# Engineering an antibody Fv against a Rib/alpha-like domain-containing protein

Target sequence: DTYTGTQTEPGKNPSDPTSVTVPKTQADDFTPKGQDVPAKVGGTPKAEDGISNKGDLPSGTTYEWKDEPDTTTPGDKPATVVVTYPDGSKDEVPVTVKVTEPAKEDSVPP

Starting Fv: VH: QVQLVQSGAEVKKPGSSVKVSCKASGGLDPRALYSWVRQAPGQGLEWMGGIIRKFDFTNYAQKFQGRVTITADESTSTAYMELSSLRSEDTAVYYCARESSPFGASSNENAVWGQGTLVTVSS VL: AIRMTQSPSSVSASVGDRVTITCRASQGISNYFAWYQQKPGRAPKLLISTHSPLGSGVPSRFSGGGSGRGFTLTISSLQLEDFATYYCQQDNFYPATFGQGTKVEIK

The target comes from a Rib/alpha-like domain-containing protein of Lactobacillales. The site includes two of its strands, Gly75 to Thr80 and Asp91 to Thr96, together with nearby loops and the helical residues Ala27 and Asp28. Binder residues carry the label VH or VL, and unlabelled residues belong to the target. Numbering is sequential along each chain.

In the starting design, CDR-H2 places VH Ile52, VH Phe55 and VH Phe57 against Pro94. VH Arg31 and VH Lys54 form salt bridges with Asp91, and VH Ser101 hydrogen-bonds to Glu92. All structures and binding outcomes here are predicted, not measured.

## VH F55G and VL Y94D

VH Phe55 lies against Pro32 and the strand from Asp91 to Pro94, while VL Tyr94 in CDR-L3 grazes Pro78. The predicted effect of the two changes is unfavorable for binding, so the starting design remains the baseline.

The mutant has no reliable modelled pose. Glycine removes the entire side chain, which probably leaves a gap in the interface, though the new aspartate may also contribute.

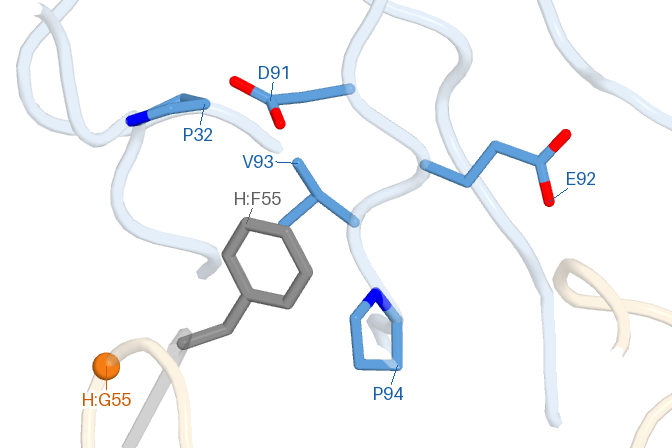
VH F55G overlaid on the baseline pose, with the old side chain gray, the new residue orange, and target Pro32 and Asp91 to Pro94 blue. These views use one predicted model apiece and draw its polar contacts as dashes; some don't hold up in repeat predictions, and the text doesn't count them.

## VH F55R and VH G104Y

Arginine replaces the ring that spans Pro32 and Pro94, and tyrosine replaces a CDR-H3 glycine with no consistent target contact. With these changes, predicted binding comes out weaker than for the baseline.

No dependable complex emerges. A charged side chain plausibly suits the proline and valine surface poorly, and losing glycine may restrict the shape of CDR-H3.

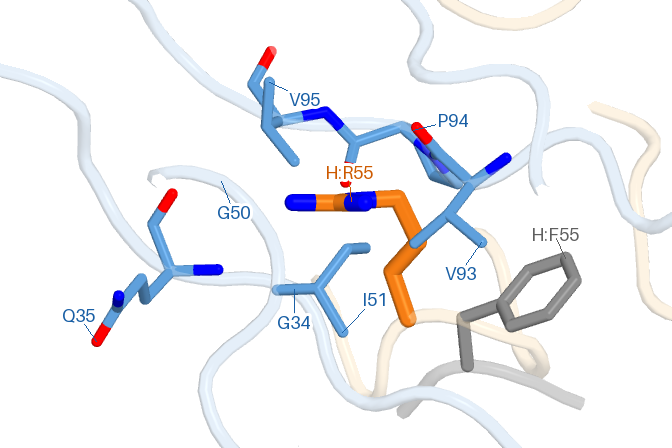
VH F55R overlaid on the baseline pose, near target Gly34, Gln35 and Val93 to Val95.

## VH K54Y and VL D91F

VH Lys54 pairs with target Asp91, hydrogen-bonds to the Ala27 backbone and rests on Thr31. VL Asp91 makes no lasting contact. The prediction for this mutant is reduced binding.

Its placement is uncertain. Tyrosine cannot form the lysine's salt bridge, a likely cost that cannot be separated from the VL change.

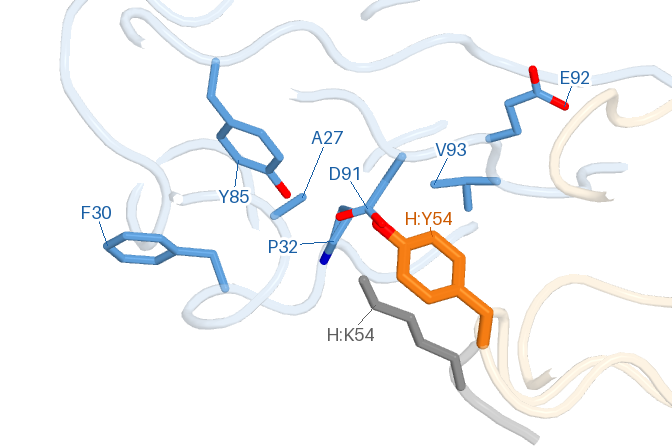
VH K54Y overlaid on the baseline pose, near target Ala27, Phe30, Tyr85 and Asp91.

## VH S101K and VL F93M

VH Ser101 hydrogen-bonds to Glu92, and VL Phe93 only brushes Pro78. Tighter binding is computed for this mutant, which becomes the baseline.

VH Lys101 finds no regular partner, but VL Met93 settles against Gly75 and Lys77. Next to it, VL Tyr94 now lies against Asp76, and their backbones share a hydrogen bond. VL Tyr32 also gains a hydrogen bond to Asp67. Flexible methionine may let CDR-L3 approach the strand more closely than a rigid ring does, although neither change is tested alone.

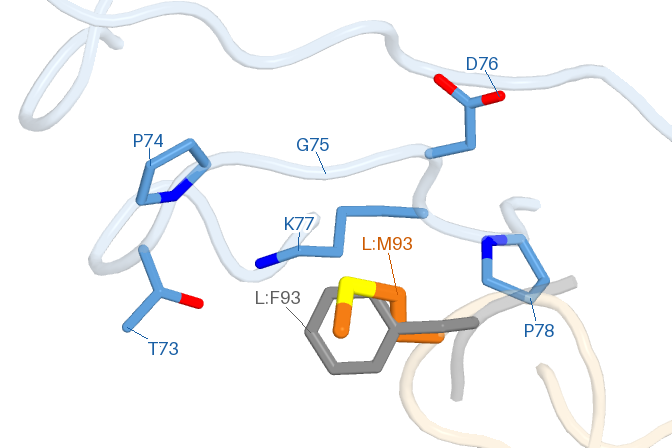
VL F93M beside target Thr73 to Pro78.

## VH K54Q and VH G104D

VH Lys54 still bonds to Asp91 and the Ala27 backbone, and VH Gly104 now skims Lys66 and Asp67. What happens to predicted binding is that it falls sharply.

The mutant cannot be placed with confidence. Glutamine can donate hydrogen bonds but lacks a positive charge, as does the tyrosine tried earlier. An aspartate close to Asp67 may add repulsion.

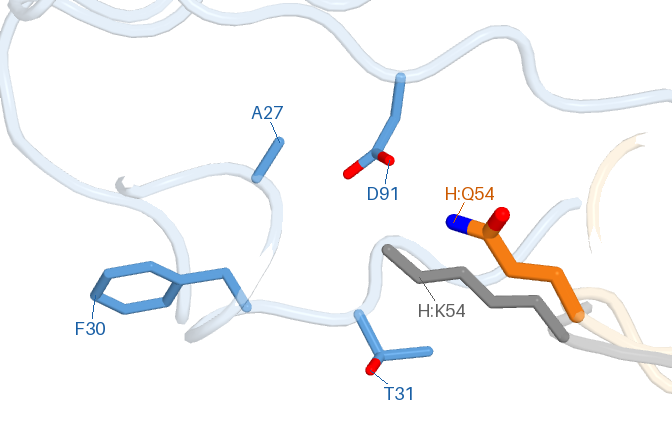
VH K54Q overlaid on the baseline pose, with target Ala27, Phe30, Thr31 and Asp91.

## VH F103H and VL Y32N

VH Phe103 rests on Pro78, and VL Tyr32 hydrogen-bonds to Asp67. The modelled effect is strongly unfavorable for binding.

With no trustworthy pose, the reasons are conjecture. Histidine offers proline a smaller, more polar face, and asparagine may be too short to reach Asp67.

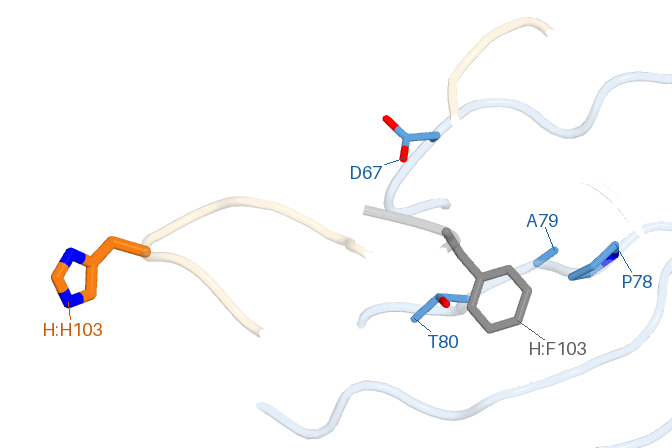
VH F103H overlaid on the baseline pose, with target Asp67 and Pro78 to Thr80.

## VH F55H and VH G104S

VH Phe55 covers Pro32 and Asp91 to Pro94, while VH Gly104 lightly meets Lys66 and Asp67. With this pair, binding is expected to be far weaker than for the baseline.

The complex is left unresolved. Histidine keeps a ring, but perhaps one too polar for this patch, and serine could crowd a loop suited to glycine.

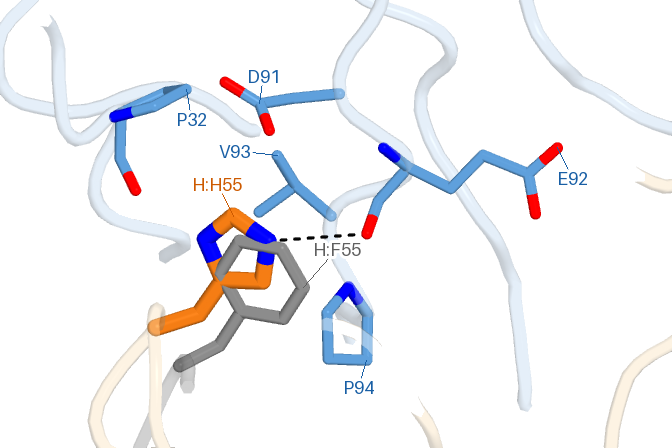
VH F55H with target Pro32 and Asp91 to Pro94.

## VH F57Y and VH K101I

VH Phe57 sits against Pro94, whereas VH Lys101 has no stable contact. The prediction is enhanced binding, and both changes join the baseline.

VH Tyr57 keeps the Pro94 contact, VH Ile101 just reaches Lys66, and VL Asn92 comes to lie against Asp70. Removing a positive charge near Lys66 may help, but these small differences in contacts do not clearly explain the gain.

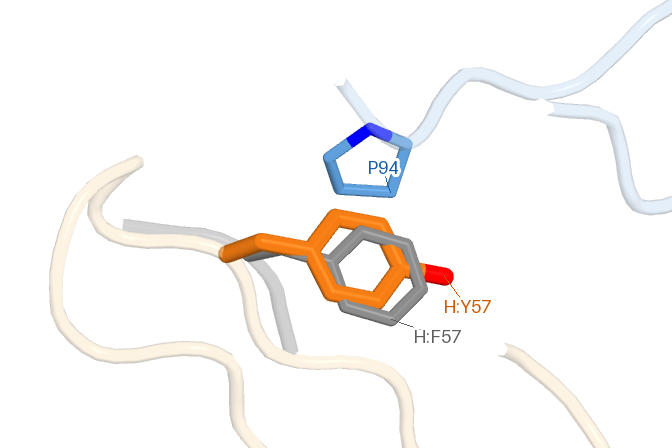
VH F57Y beside target Pro94.

## VH I52V and VL S30N

VH Ile52 contacts Pro94, and VL Ser30 in CDR-L1 hydrogen-bonds to Asp70. The computed result is tighter binding, making this mutant the baseline.

VH Val52 still meets Pro94 despite being one carbon smaller. VL Asn30 lies against Asp70 and hydrogen-bonds to both Asp70 and Thr72. Its amide probably spans this polar loop better than a short hydroxyl side chain can, though valine may share the credit.

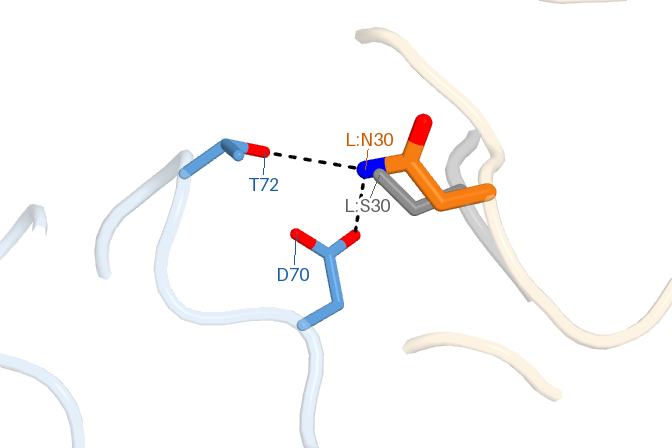
VL S30N with target Asp70 and Thr72.

## VH F55H and VH F103G

VH Phe55 occupies the patch between Pro32 and Pro94, and VH Phe103 now touches both Pro78 and Pro94. When both are replaced, predicted binding goes down steeply.

No convincing pose results. Making one ring polar and deleting the other likely strips much of the nonpolar cover from these prolines.

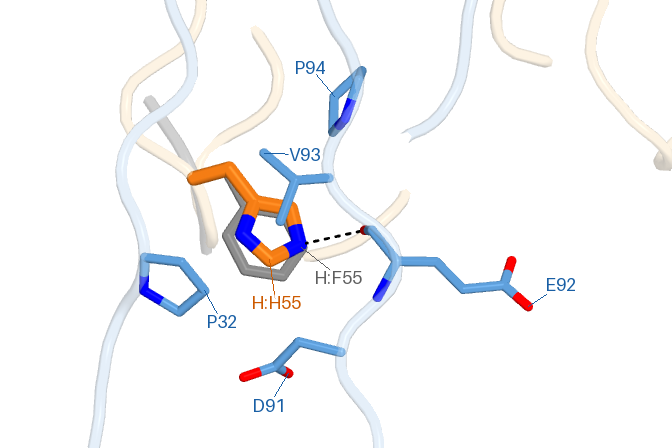
VH F55H beside target Pro32 and Asp91 to Pro94.

## VH F55V and VH Y57H

VH Phe55 contacts Pro32 and Asp91 to Pro94. In the current baseline, VH Tyr57 lies on Pro94 and Val95 and hydrogen-bonds to Thr96. The predicted effect is highly unfavorable for binding.

VH Val55 reaches only Pro32 and Val93, VH His57 keeps only Pro94, and VL Asn30 loses its bond to Thr72. New contacts do appear: VH Lys54 hydrogen-bonds to the Phe30 backbone, VH Asp56 forms a salt bridge with Lys33, and VH Ile101 meets Thr80. Apparently these cannot make up for the reduced coverage of the strand.

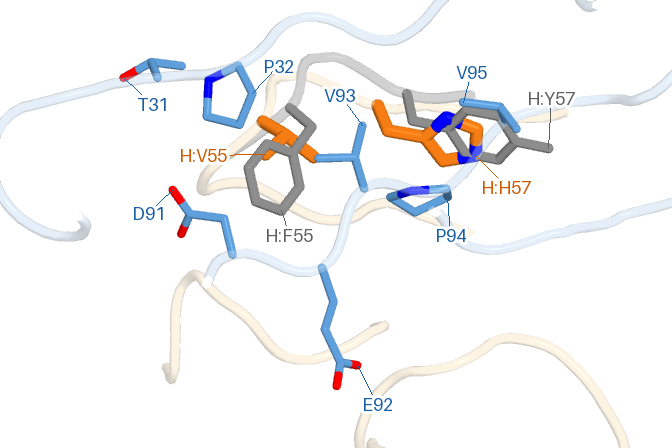
VH F55V and VH Y57H with target Thr31, Pro32 and Asp91 to Val95.

## VL N92K and VL Y94F

VL Asn92 hydrogen-bonds to Asp70. VL Tyr94 makes its backbone bond with Asp76 and lies against Asp76, Pro78 and Thr96. With these changes, modelled binding comes out much weaker than for the baseline.

VL Phe94 preserves the tyrosine's contacts, and VL Lys92 forms a salt bridge with Asp70. However, VL Asn30 loses its hold on Asp70 and Thr72. The long lysine may displace it, so that one attractive pairing costs a wider network. An effect of the missing tyrosine hydroxyl cannot be excluded.

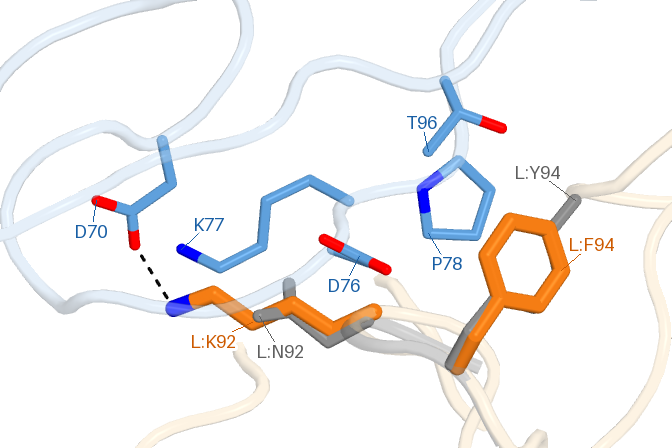
VL N92K and VL Y94F with target Asp70, Asp76 to Pro78 and Thr96.

## VH F55H and VL M93Y

VH Phe55 bridges Pro32 and the Pro94 strand, while VL Met93 fits against Gly75 and Lys77. This mutant is predicted to reduce binding greatly.

Its position on the target is undetermined. Besides the probable cost of histidine, tyrosine returns a bulky ring to VL position 93 and may hold CDR-L3 away from its strand.

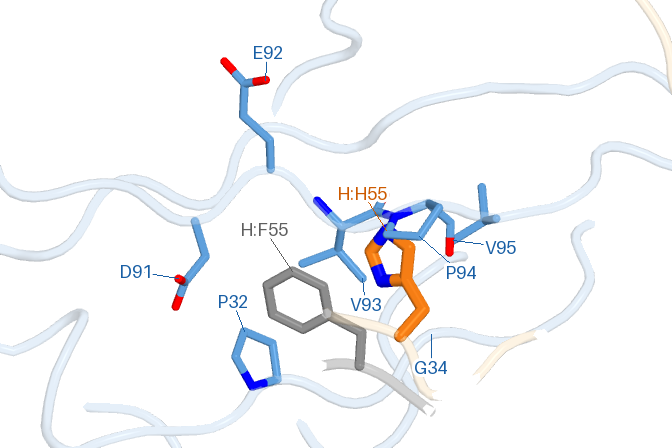
VH F55H overlaid on the baseline pose, with target Pro32, Gly34 and Asp91 to Val95.

## VH F55H and VL N92F

Here the change to the ring on Pro32 and Pro94 accompanies replacement of VL Asn92, a hydrogen-bond partner of Asp70. Far weaker binding is computed.

The Fv shifts on the target. VH His55 hydrogen-bonds to the Pro32 backbone, pairs its own backbone with that of Gly34, and keeps the phenylalanine's contacts except Glu92. VL Phe92 lies against Asp70 and Lys77, but its ring cannot replace the amide's hydrogen bond. VL Asn30 loses its Asp70 packing and its Thr72 bond. Disruption at this polar loop may add to the cost of burying histidine.

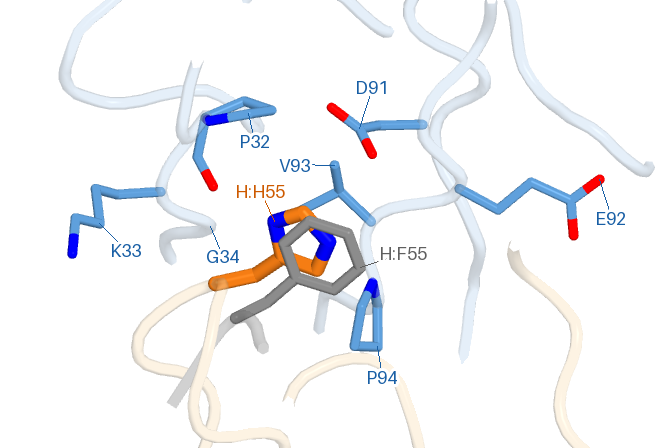
VH F55H with target Pro32 to Gly34 and Asp91 to Pro94.

## VH V52N and VH F55L

VH Val52 and VH Phe55 both press on Pro94, with the ring extending to Pro32. On changing both, expected binding drops markedly.

No reliable arrangement is found. Asparagine brings a polar group to a nonpolar contact, and leucine, though hydrophobic, probably lacks the broad, flat face this surface favors.

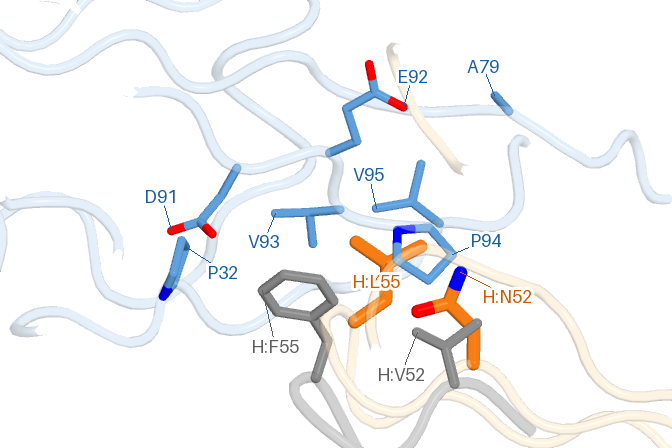
VH V52N and VH F55L overlaid on the baseline pose, with target Pro32, Ala79 and Asp91 to Val95.

## The resulting design

The best design carries VH I52V, VH F57Y, VH S101I (by way of lysine), VL S30N and VL F93M. It is predicted to bind far better than the starting Fv, with moderate confidence in the modelled interface.

Final Fv: VH: QVQLVQSGAEVKKPGSSVKVSCKASGGLDPRALYSWVRQAPGQGLEWMGGIVRKFDYTNYAQKFQGRVTITADESTSTAYMELSSLRSEDTAVYYCARESIPFGASSNENAVWGQGTLVTVSS VL: AIRMTQSPSSVSASVGDRVTITCRASQGINNYFAWYQQKPGRAPKLLISTHSPLGSGVPSRFSGGGSGRGFTLTISSLQLEDFATYYCQQDNMYPATFGQGTKVEIK

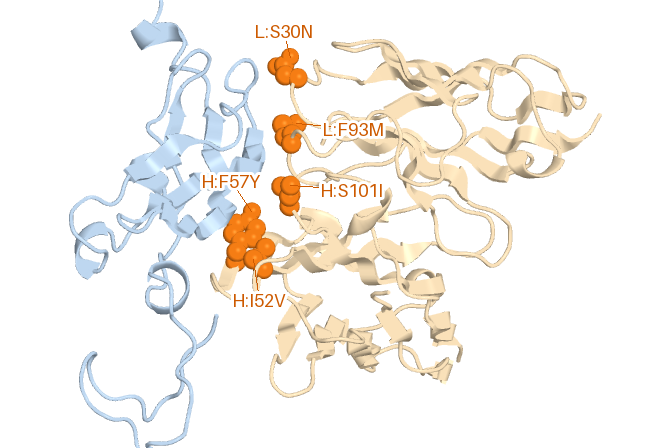
The whole final complex, with the target pale blue, the binder pale orange and side chains that differ from the start as orange spheres.

## What the target wants from a binder

Because every mutant pairs two changes, preferences at single positions remain inferences. In VH, the predictions favor nonpolar cover for Pro32, Pro78 and Pro94: phenylalanines at positions 55 and 103, valine at 52, and a tyrosine at 57 that also bonds to Thr96. Positive side chains at VH 31 and 54 complement Asp91, with VH Arg31 also reaching Asp28. An uncharged isoleucine at VH 101 lies against Lys66.

In VL, the predictions favor neutral hydrogen-bonding groups along the acidic loop from Asp67 to Thr72, supplied by asparagines at 30, 31 and 92 and tyrosine at 32. Flexible VL Met93 and the backbone and ring of VL Tyr94 engage the strand around Asp76.

The predictions argue against making VH Phe55 or VH Phe103 smaller or more polar, removing the charge of VH Lys54 and, less clearly, replacing VH Gly104. They also disfavor large side chains at VL 92, where even a new salt bridge does not appear to repay disturbing the bonds of VL Asn30.